The target was a Rieske domain-containing protein from Deinococcus. Its binding site spread from a patch of strands onto neighbouring loops.

Target sequence: MNETSDDRRRLLGSIALGTAAVLLPSRADAQSSVSPAVKIVPLSRLNKEFSLAEFMFDGSAALLVRLSAPPPDRARALEVKVGGNSVFLTAFTRVCTHLGCTPALPDARTHQMVCPCHGSTYSADGTVVKGPAQRSLSLISLEVRGSDVYAVAAAPSS

Starting minibinder, 63 residues: EDIYEIFRRFLRIVRGNYRFRRQFLESYRRFKDAARRGNSEDAELYLRMFRELYRRYYARVRQ

Folding the sequences together gives this model.
Amino acid sequence: MNETSDDRRRLLGSIALGTAAVLLPSRADAQSSVSPAVKIVPLSRLNKEFSLAEFMFDGSAALLVRLSAPPPDRARALEVKVGGNSVFLTAFTRVCTHLGCTPALPDARTHQMVCPCHGSTYSADGTVVKGPAQRSLSLISLEVRGSDVYAVAAAPSS
Amino acid sequence: EDIYEIFRRFLRIVRGNYRFRRQFLESYRRFKDAARRGNSEDAELYLRMFRELYRRYYARVRQ
């Protein structure tokens, strides 16, 4: 964007005069309905079982974990071939499904994620294993593009 | 707001909850380790993670 002068090359949409926004894009663009893919890390940074990468997705903290075996719910992981071996990548929000606190990262020994608010516990694939939460952590869809892992929006806006 | 001021304030707030305190310290350590390694991209990410952790916990505790 041009600092002091408006320039069409800066991709500026319309400007909306509201309480919060000085610039509003034309409704012709569907920017608000599609979350862009987010590059998380190169696959090489996930070099062993339980390697993890923290990232931000849709404004919330999220976690990517590498597993050596498929989780019980296979839909929670993307199978990826690395050097002829299967590994499994799972990603999910770190928003506790009980009341919205942030579950801890997986413990180095148990690989469980304990939410500090009320003790809800999740496995390293985000599967709920102990209440009061009753649902697993929300999945984030993944793609491998070249040598990089991307979070792909699975949820629509609103 | 300066990261060290957030860190000090958070330590006082989470005094009675060892799980939050541990989570908070681990998050801060990830930021410090990235900064120490000169990995500015990771340092910025972990700073955002730390701020998000603070925001969510602060909202819950202050209620």

Every structure and effect on binding described here came from computation, and none was measured.

The binder's third helix laid Leu45, Tyr46 and Met49 across the target strand from Glu54 to Met56, while its Leu53, Arg56 and Arg60 met the target loop around Cys101. From the second helix, Arg19 and Phe20 rested on target Pro116, and Gln23 hydrogen-bonded to the backbone of target Thr102 and Pro103. Binder Arg30 and Asp42 formed salt bridges with target Glu54 and Arg45, respectively. Each step began from the parent, the best design so far.

## Step 1: Met49Ile

Against the target, Met49Ile made for a better predicted binder. Methionine had touched target Glu54, Phe55, Met56 and Ala61; isoleucine kept Glu54 and Met56. The binder shifted, its Arg22 gaining a salt bridge to target Asp107 and its Arg48 reaching target Met56, while its Arg30 left target Leu105. The shorter, branched side chain may have allowed a better overall fit. This variant became the parent.

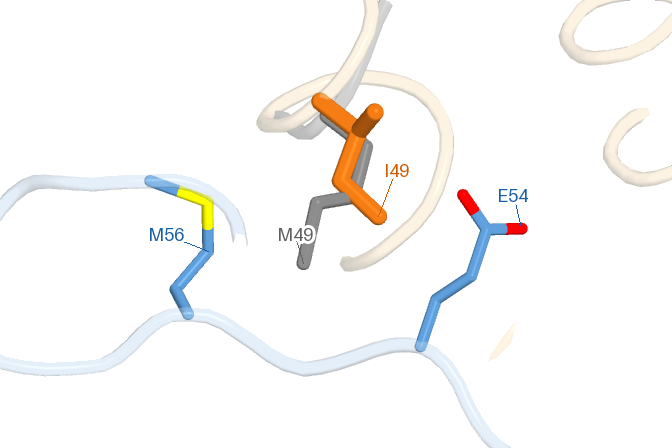
Met49Ile by target Glu54 and Met56, with the old binder overlaid on the new pose, the old side chain gray, the new orange and target residues blue. Dashes in these pictures mark polar contacts in a single prediction; a bond that most other predictions lack is treated as absent in the text.

## Step 2: Leu45His

Predicted binding after Leu45His deteriorated sharply. Leucine had rested against target Phe55, and the variant could not be placed reliably. A rigid, polar ring may have suited that hydrophobic spot poorly. The parent stood.

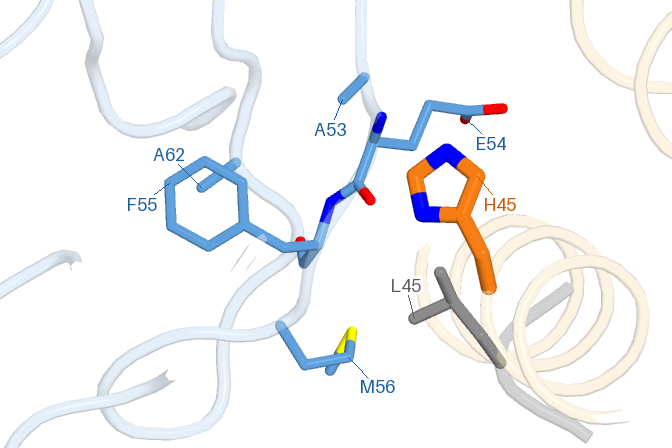
Leu45His, overlaid on the earlier pose, near target Glu54, Phe55 and Met56.

## Step 3: Phe31Leu+Ile49Arg+Arg51Lys

Set against the parent, Phe31Leu+Ile49Arg+Arg51Lys was far inferior in modelled binding. No dependable pose emerged. Of these binder positions, only 49 had steadily touched the target, at Glu54 and Met56. A long, charged side chain there was a plausible cause, though not isolated. None of the replacements was kept.

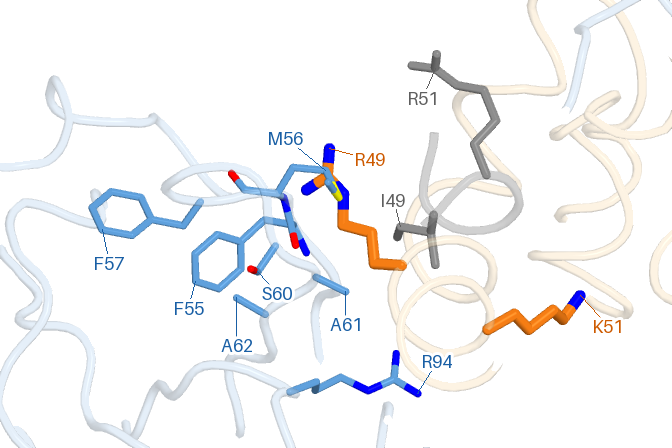
Ile49Arg and Arg51Lys, overlaid on the earlier pose, with target Phe55, Met56, Ala61 and Arg94.

## Step 4: Arg56Pro

For Arg56Pro, the predicted affinity was flagged as down. Arginine had lain against target Val95 and hydrogen-bonded to the Gly100 backbone; proline made no lasting contact. In the shifted pose, binder Gln23 gained target Ala104, but binder Arg60 lost a contact with target Cys117. Proline cannot donate a hydrogen bond and may also have distorted the third helix. It was dropped.

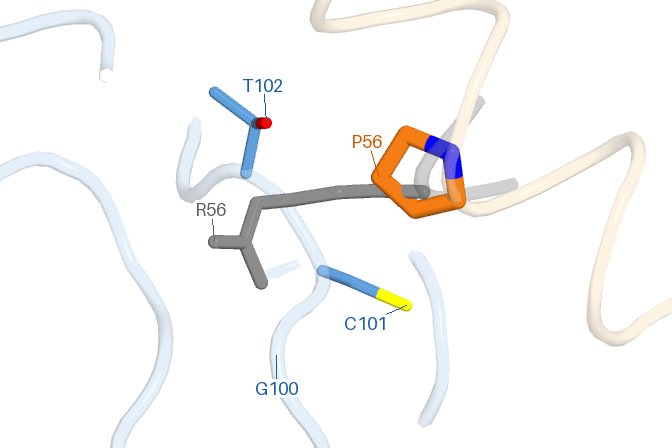
Arg56Pro by target Gly100, Cys101 and Thr102, with the old binder overlaid on the new pose.

## Step 5: Ile6Val+Asn17Asp+Arg51His

In mutant Ile6Val+Asn17Asp+Arg51His, computed binding was roughly preserved. These residues sat in the binder's first helix, a loop and the third helix, and none held the target before or after. That was consistent with a neutral result, although the pose moved. The parent was retained.

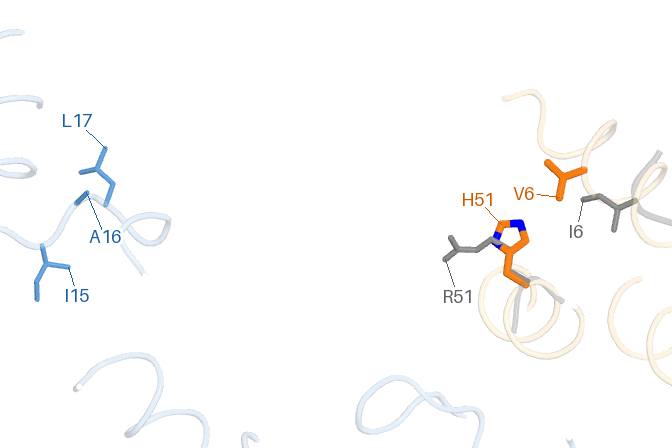
Arg51His and Ile6Val, with target Ile15, Ala16 and Leu17.

## Step 6: Phe31Pro+Leu45Thr

Predicted engagement of the target by Phe31Pro+Leu45Thr persisted about unchanged. Binder position 31 stayed out of contact, and threonine kept leucine's contact with target Phe55. As the pose shifted, binder Ile49 gained target Ala61 and binder Arg22 lost its bridge to target Asp107. Since threonine is also polar, histidine's trouble at 45 may have been its shape. Neither replacement was adopted here.

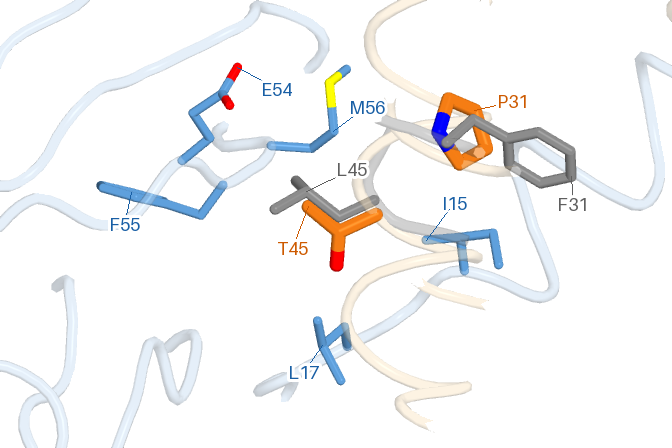
Leu45Thr and Phe31Pro with target Ile15, Leu17, Glu54 and Phe55, the old binder overlaid on the new pose.

## Step 7: Arg51Leu+Arg55Trp

Arg51Leu+Arg55Trp made for a worse predicted binder. The pose moved, but neither third-helix position touched the target consistently in either design, so the contacts did not explain the loss. Trading charged residues for hydrophobic ones outside the interface may have been unfavorable. The pair was discarded.

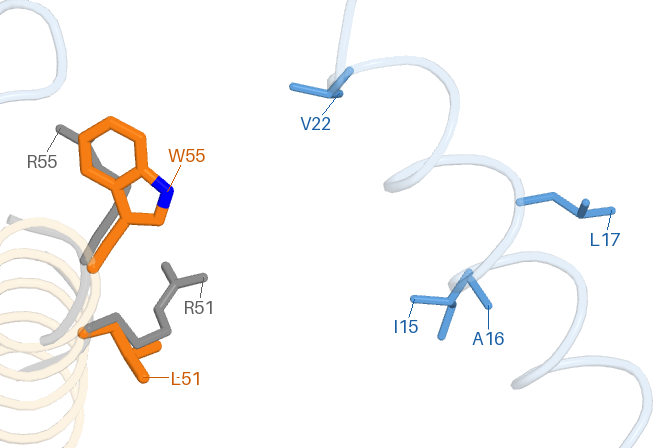
Arg55Trp and Arg51Leu, with target Ile15, Ala16, Leu17 and Val22.

## Step 8: Leu45Thr+Glu52Tyr

Modelled binding after Leu45Thr+Glu52Tyr improved. Binder Glu52 had only grazed target Gly59, Ser60 and Ala61, whereas tyrosine settled against Met56, Ser60 and Ala61. At binder position 45, packing on target Phe55 faded to a light touch on Glu54 and Phe55. With the pose shifted, binder Arg30 regained target Leu105 and binder Arg56 left target Val95. The broad aromatic ring plausibly covered this patch better than a carboxylate, though it was never tried alone. Both replacements were carried forward.

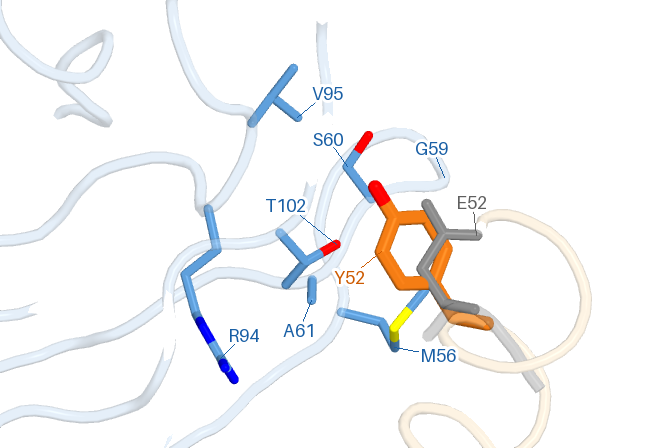
Glu52Tyr beside target Met56, Gly59, Ser60 and Ala61.

## Step 9: Arg19Asp

Compared with the parent, Arg19Asp was inferior in predicted binding. Both side chains lay on target Pro116 from the second helix, so the contacts offered no explanation. The reversed charge or shorter reach might have mattered. Arginine stayed.

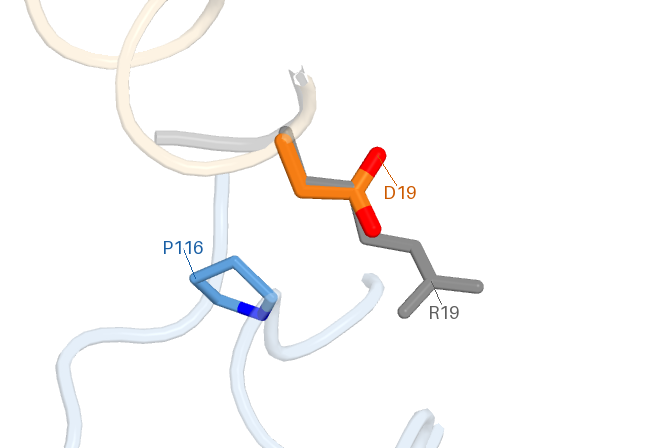
Arg19Asp beside target Pro116.

## Step 10: Phe20Ile+Arg30Trp+Arg60Tyr

The affinity expected for Phe20Ile+Arg30Trp+Arg60Tyr was flagged as far down. In the parent, Phe20 had covered target Pro116 and Cys117, Arg30 had paired with target Glu54 and touched Leu105, and Arg60 had met target Cys101 and Cys117. The variant had no trustworthy placement. Losing an aromatic contact and a salt bridge could have hurt, but the effects were inseparable. The parent stood.

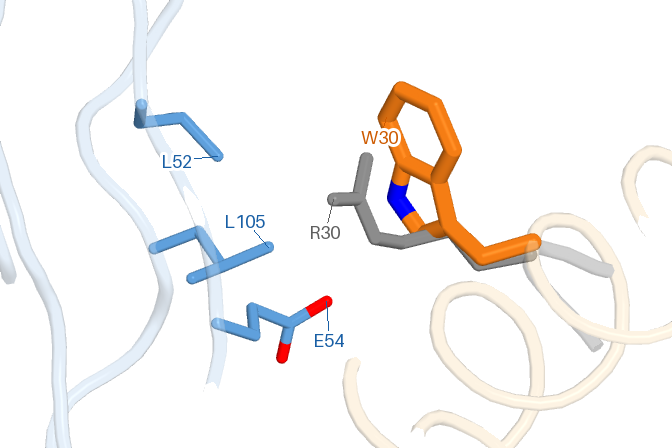
Arg30Trp, overlaid on the earlier pose, near target Leu52, Glu54 and Leu105.

## Step 11: Asp33Arg

Mutant Asp33Arg left predicted binding essentially preserved. Neither side chain at this second-helix position made a stable target contact, which probably explained why a charge reversal mattered so little. It was not carried forward.

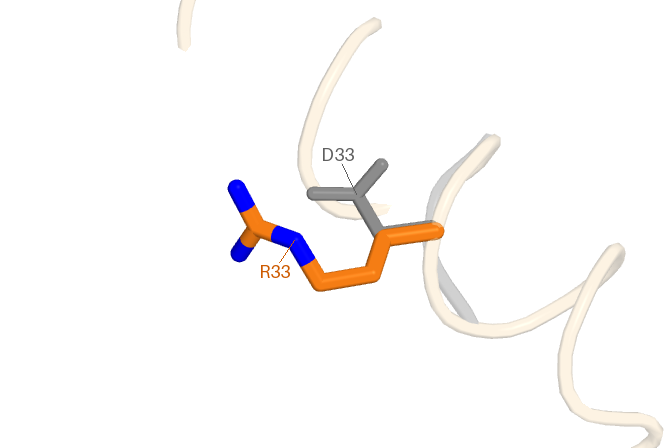
Asp33Arg, with the old binder overlaid on the new pose and no target residue near enough to draw.

## Step 12: Arg19Glu

Computed engagement of the target by Arg19Glu waned. Glutamate still touched target Pro116, leaving the contacts uninformative again. Acids of both lengths had now fared worse, suggesting that charge mattered at this position. The parent was kept.

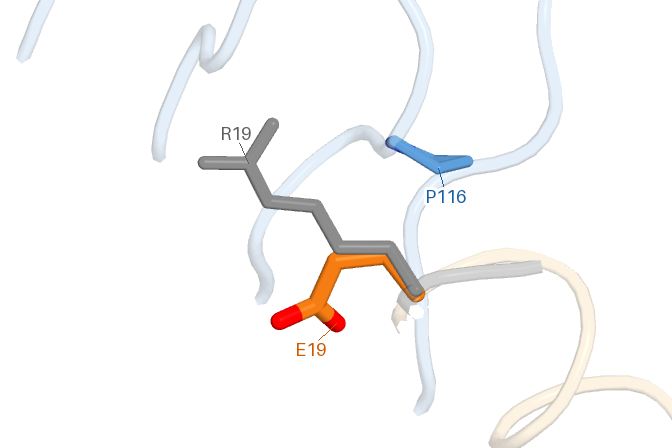
Arg19Glu by target Pro116, with the old binder overlaid on the new pose.

## Step 13: Phe20Val+Ile49Thr+Leu53Lys

Against the target, Phe20Val+Ile49Thr+Leu53Lys made for a much worse predicted binder. The parent's Phe20 had met target Pro116 and Cys117, its Ile49 target Glu54, Phe55 and Met56, and its Leu53 target Thr102. The variant could not be docked with confidence. Making these side chains smaller or more polar together probably removed too much hydrophobic packing. All were discarded.

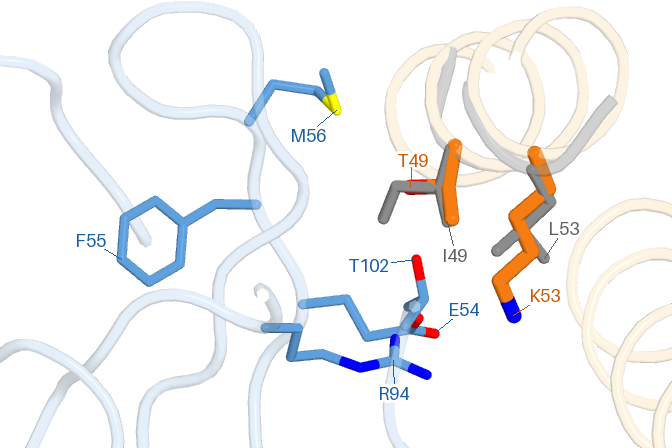
Ile49Thr and Leu53Lys, overlaid on the earlier pose, with target Glu54, Met56, Arg94 and Thr102.

## Step 14: Gln23Phe

Predicted binding after Gln23Phe deteriorated. Glutamine's hydrogen bonds to the backbone of target Thr102 and Pro103 gave way to ring packing against Thr102, Ala104 and Pro116. Binder Tyr57 also gained contact with target Cys101 and Thr102, including a backbone hydrogen bond to the latter. These additions apparently did not repay the loss of an amide matched to the loop's backbone. Glutamine stayed.

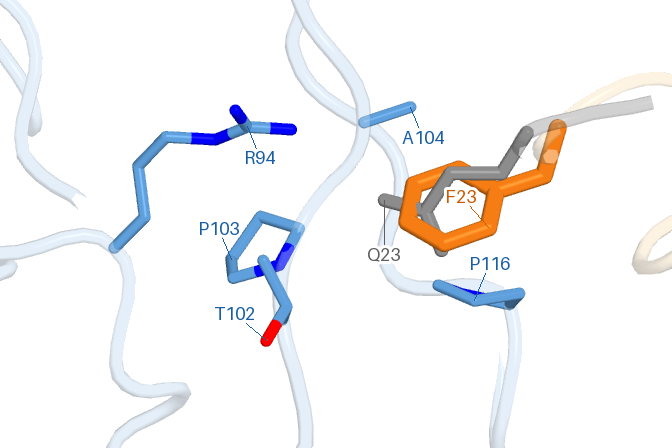
Gln23Phe among target Thr102, Pro103, Ala104 and Pro116.

## Step 15: Ser27Glu+Tyr46His+Arg56Asn

Set against the parent, Ser27Glu+Tyr46His+Arg56Asn was superior in modelled binding. Binder His46 hydrogen-bonded to target Glu54, where tyrosine had only packed. Binder Asn56 kept the bond to the target Gly100 backbone, added bonds to the backbone and side chain of Thr102, and touched Cys101. Binder Arg60 exchanged target Cys117 for Gly100.

Binder position 27, previously out of contact, now put a negative charge near target Glu54. The new hydrogen bonds may have outweighed that repulsion, but no replacement was isolated. All three were carried forward.

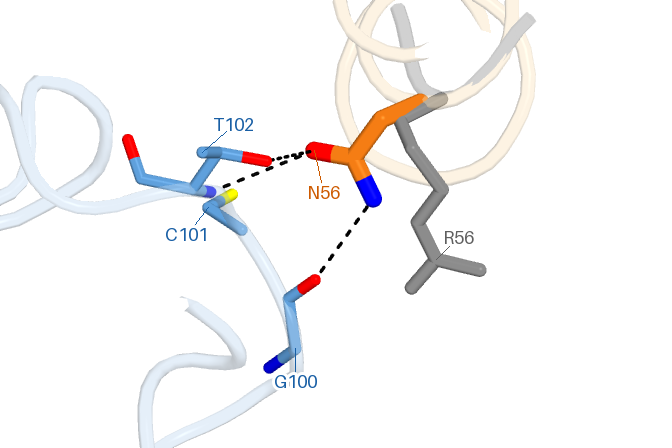
Arg56Asn beside target Gly100, Cys101 and Thr102.

## Step 16: Leu53Ser

For Leu53Ser, predicted affinity was flagged as steeply down. Leucine had pressed against target Thr102, which serine only brushed. Binder Gln23 lost its bond to the target Pro103 backbone, and binder Asn56 lost target Cys101 and its bond to the Thr102 backbone. Gln23 did gain target Ala104, and binder Glu27 formed a salt bridge with target Arg94. Leucine's bulk seemed to have supported the hydrogen bonds around it, and it was retained.

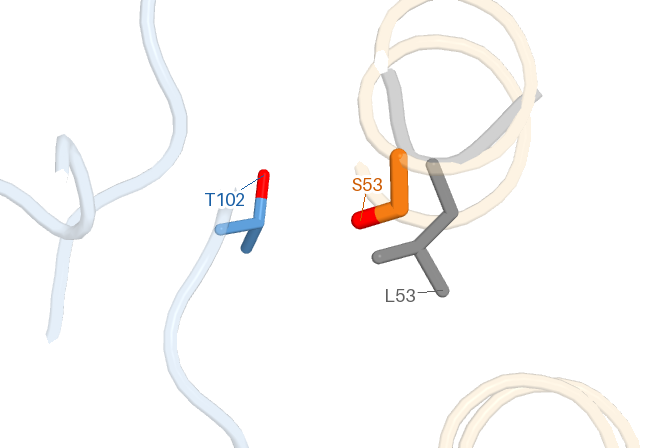
Leu53Ser by target Thr102, with the old binder overlaid on the new pose.

## The resulting design

The best design came from step 15 and carried Ser27Glu+Leu45Thr+Tyr46His+Met49Ile+Glu52Tyr+Arg56Asn. Its predicted binding was far better than the starting design's, and its interface was modelled with confidence.

Final sequence: EDIYEIFRRFLRIVRGNYRFRRQFLEEYRRFKDAARRGNSEDAETHLRIFRYLYRNYYARVRQ

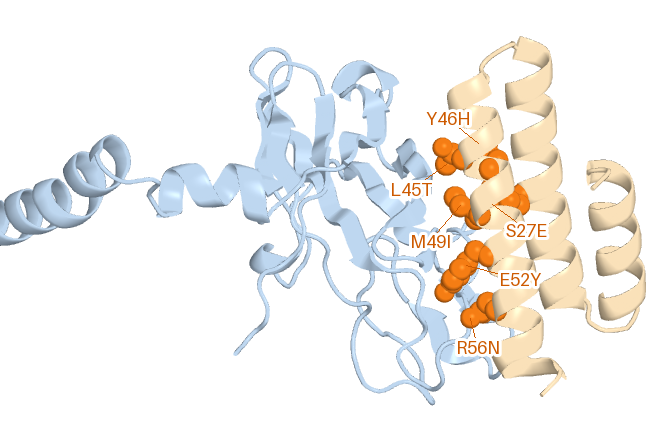
The whole final complex, with the target pale blue, the binder pale orange and side chains that differ from the start as orange spheres.

Over the target strand from Glu54 to Met56, the predictions favored a compact hydrophobic residue at binder position 49, where isoleucine was the only improvement shown on its own. Tyr52 over target Met56 and Ala61, and His46 bonded to target Glu54, belonged to favored combinations. At the target loop from Gly100 to Pro103, the preferred arrangement was hydrophobic Leu53 flanked by the binder's amides, Gln23 and Asn56, bonding to the target backbone. The best design also kept Arg19 and Phe20 on target Pro116, Arg60 on target Cys101, and the salt bridges from binder Arg30 and Asp42, though of these only Arg19 was varied alone.

On the binder, the predictions argued against an acid at 19, phenylalanine at 23, histidine at 45, serine at 53 and proline at 56. Less certainly, they disfavored polar or charged residues at 49, smaller ones at 20, and a hydrophobic pair at 51 and 55. Steps confined to positions outside the interface brought no predicted gain.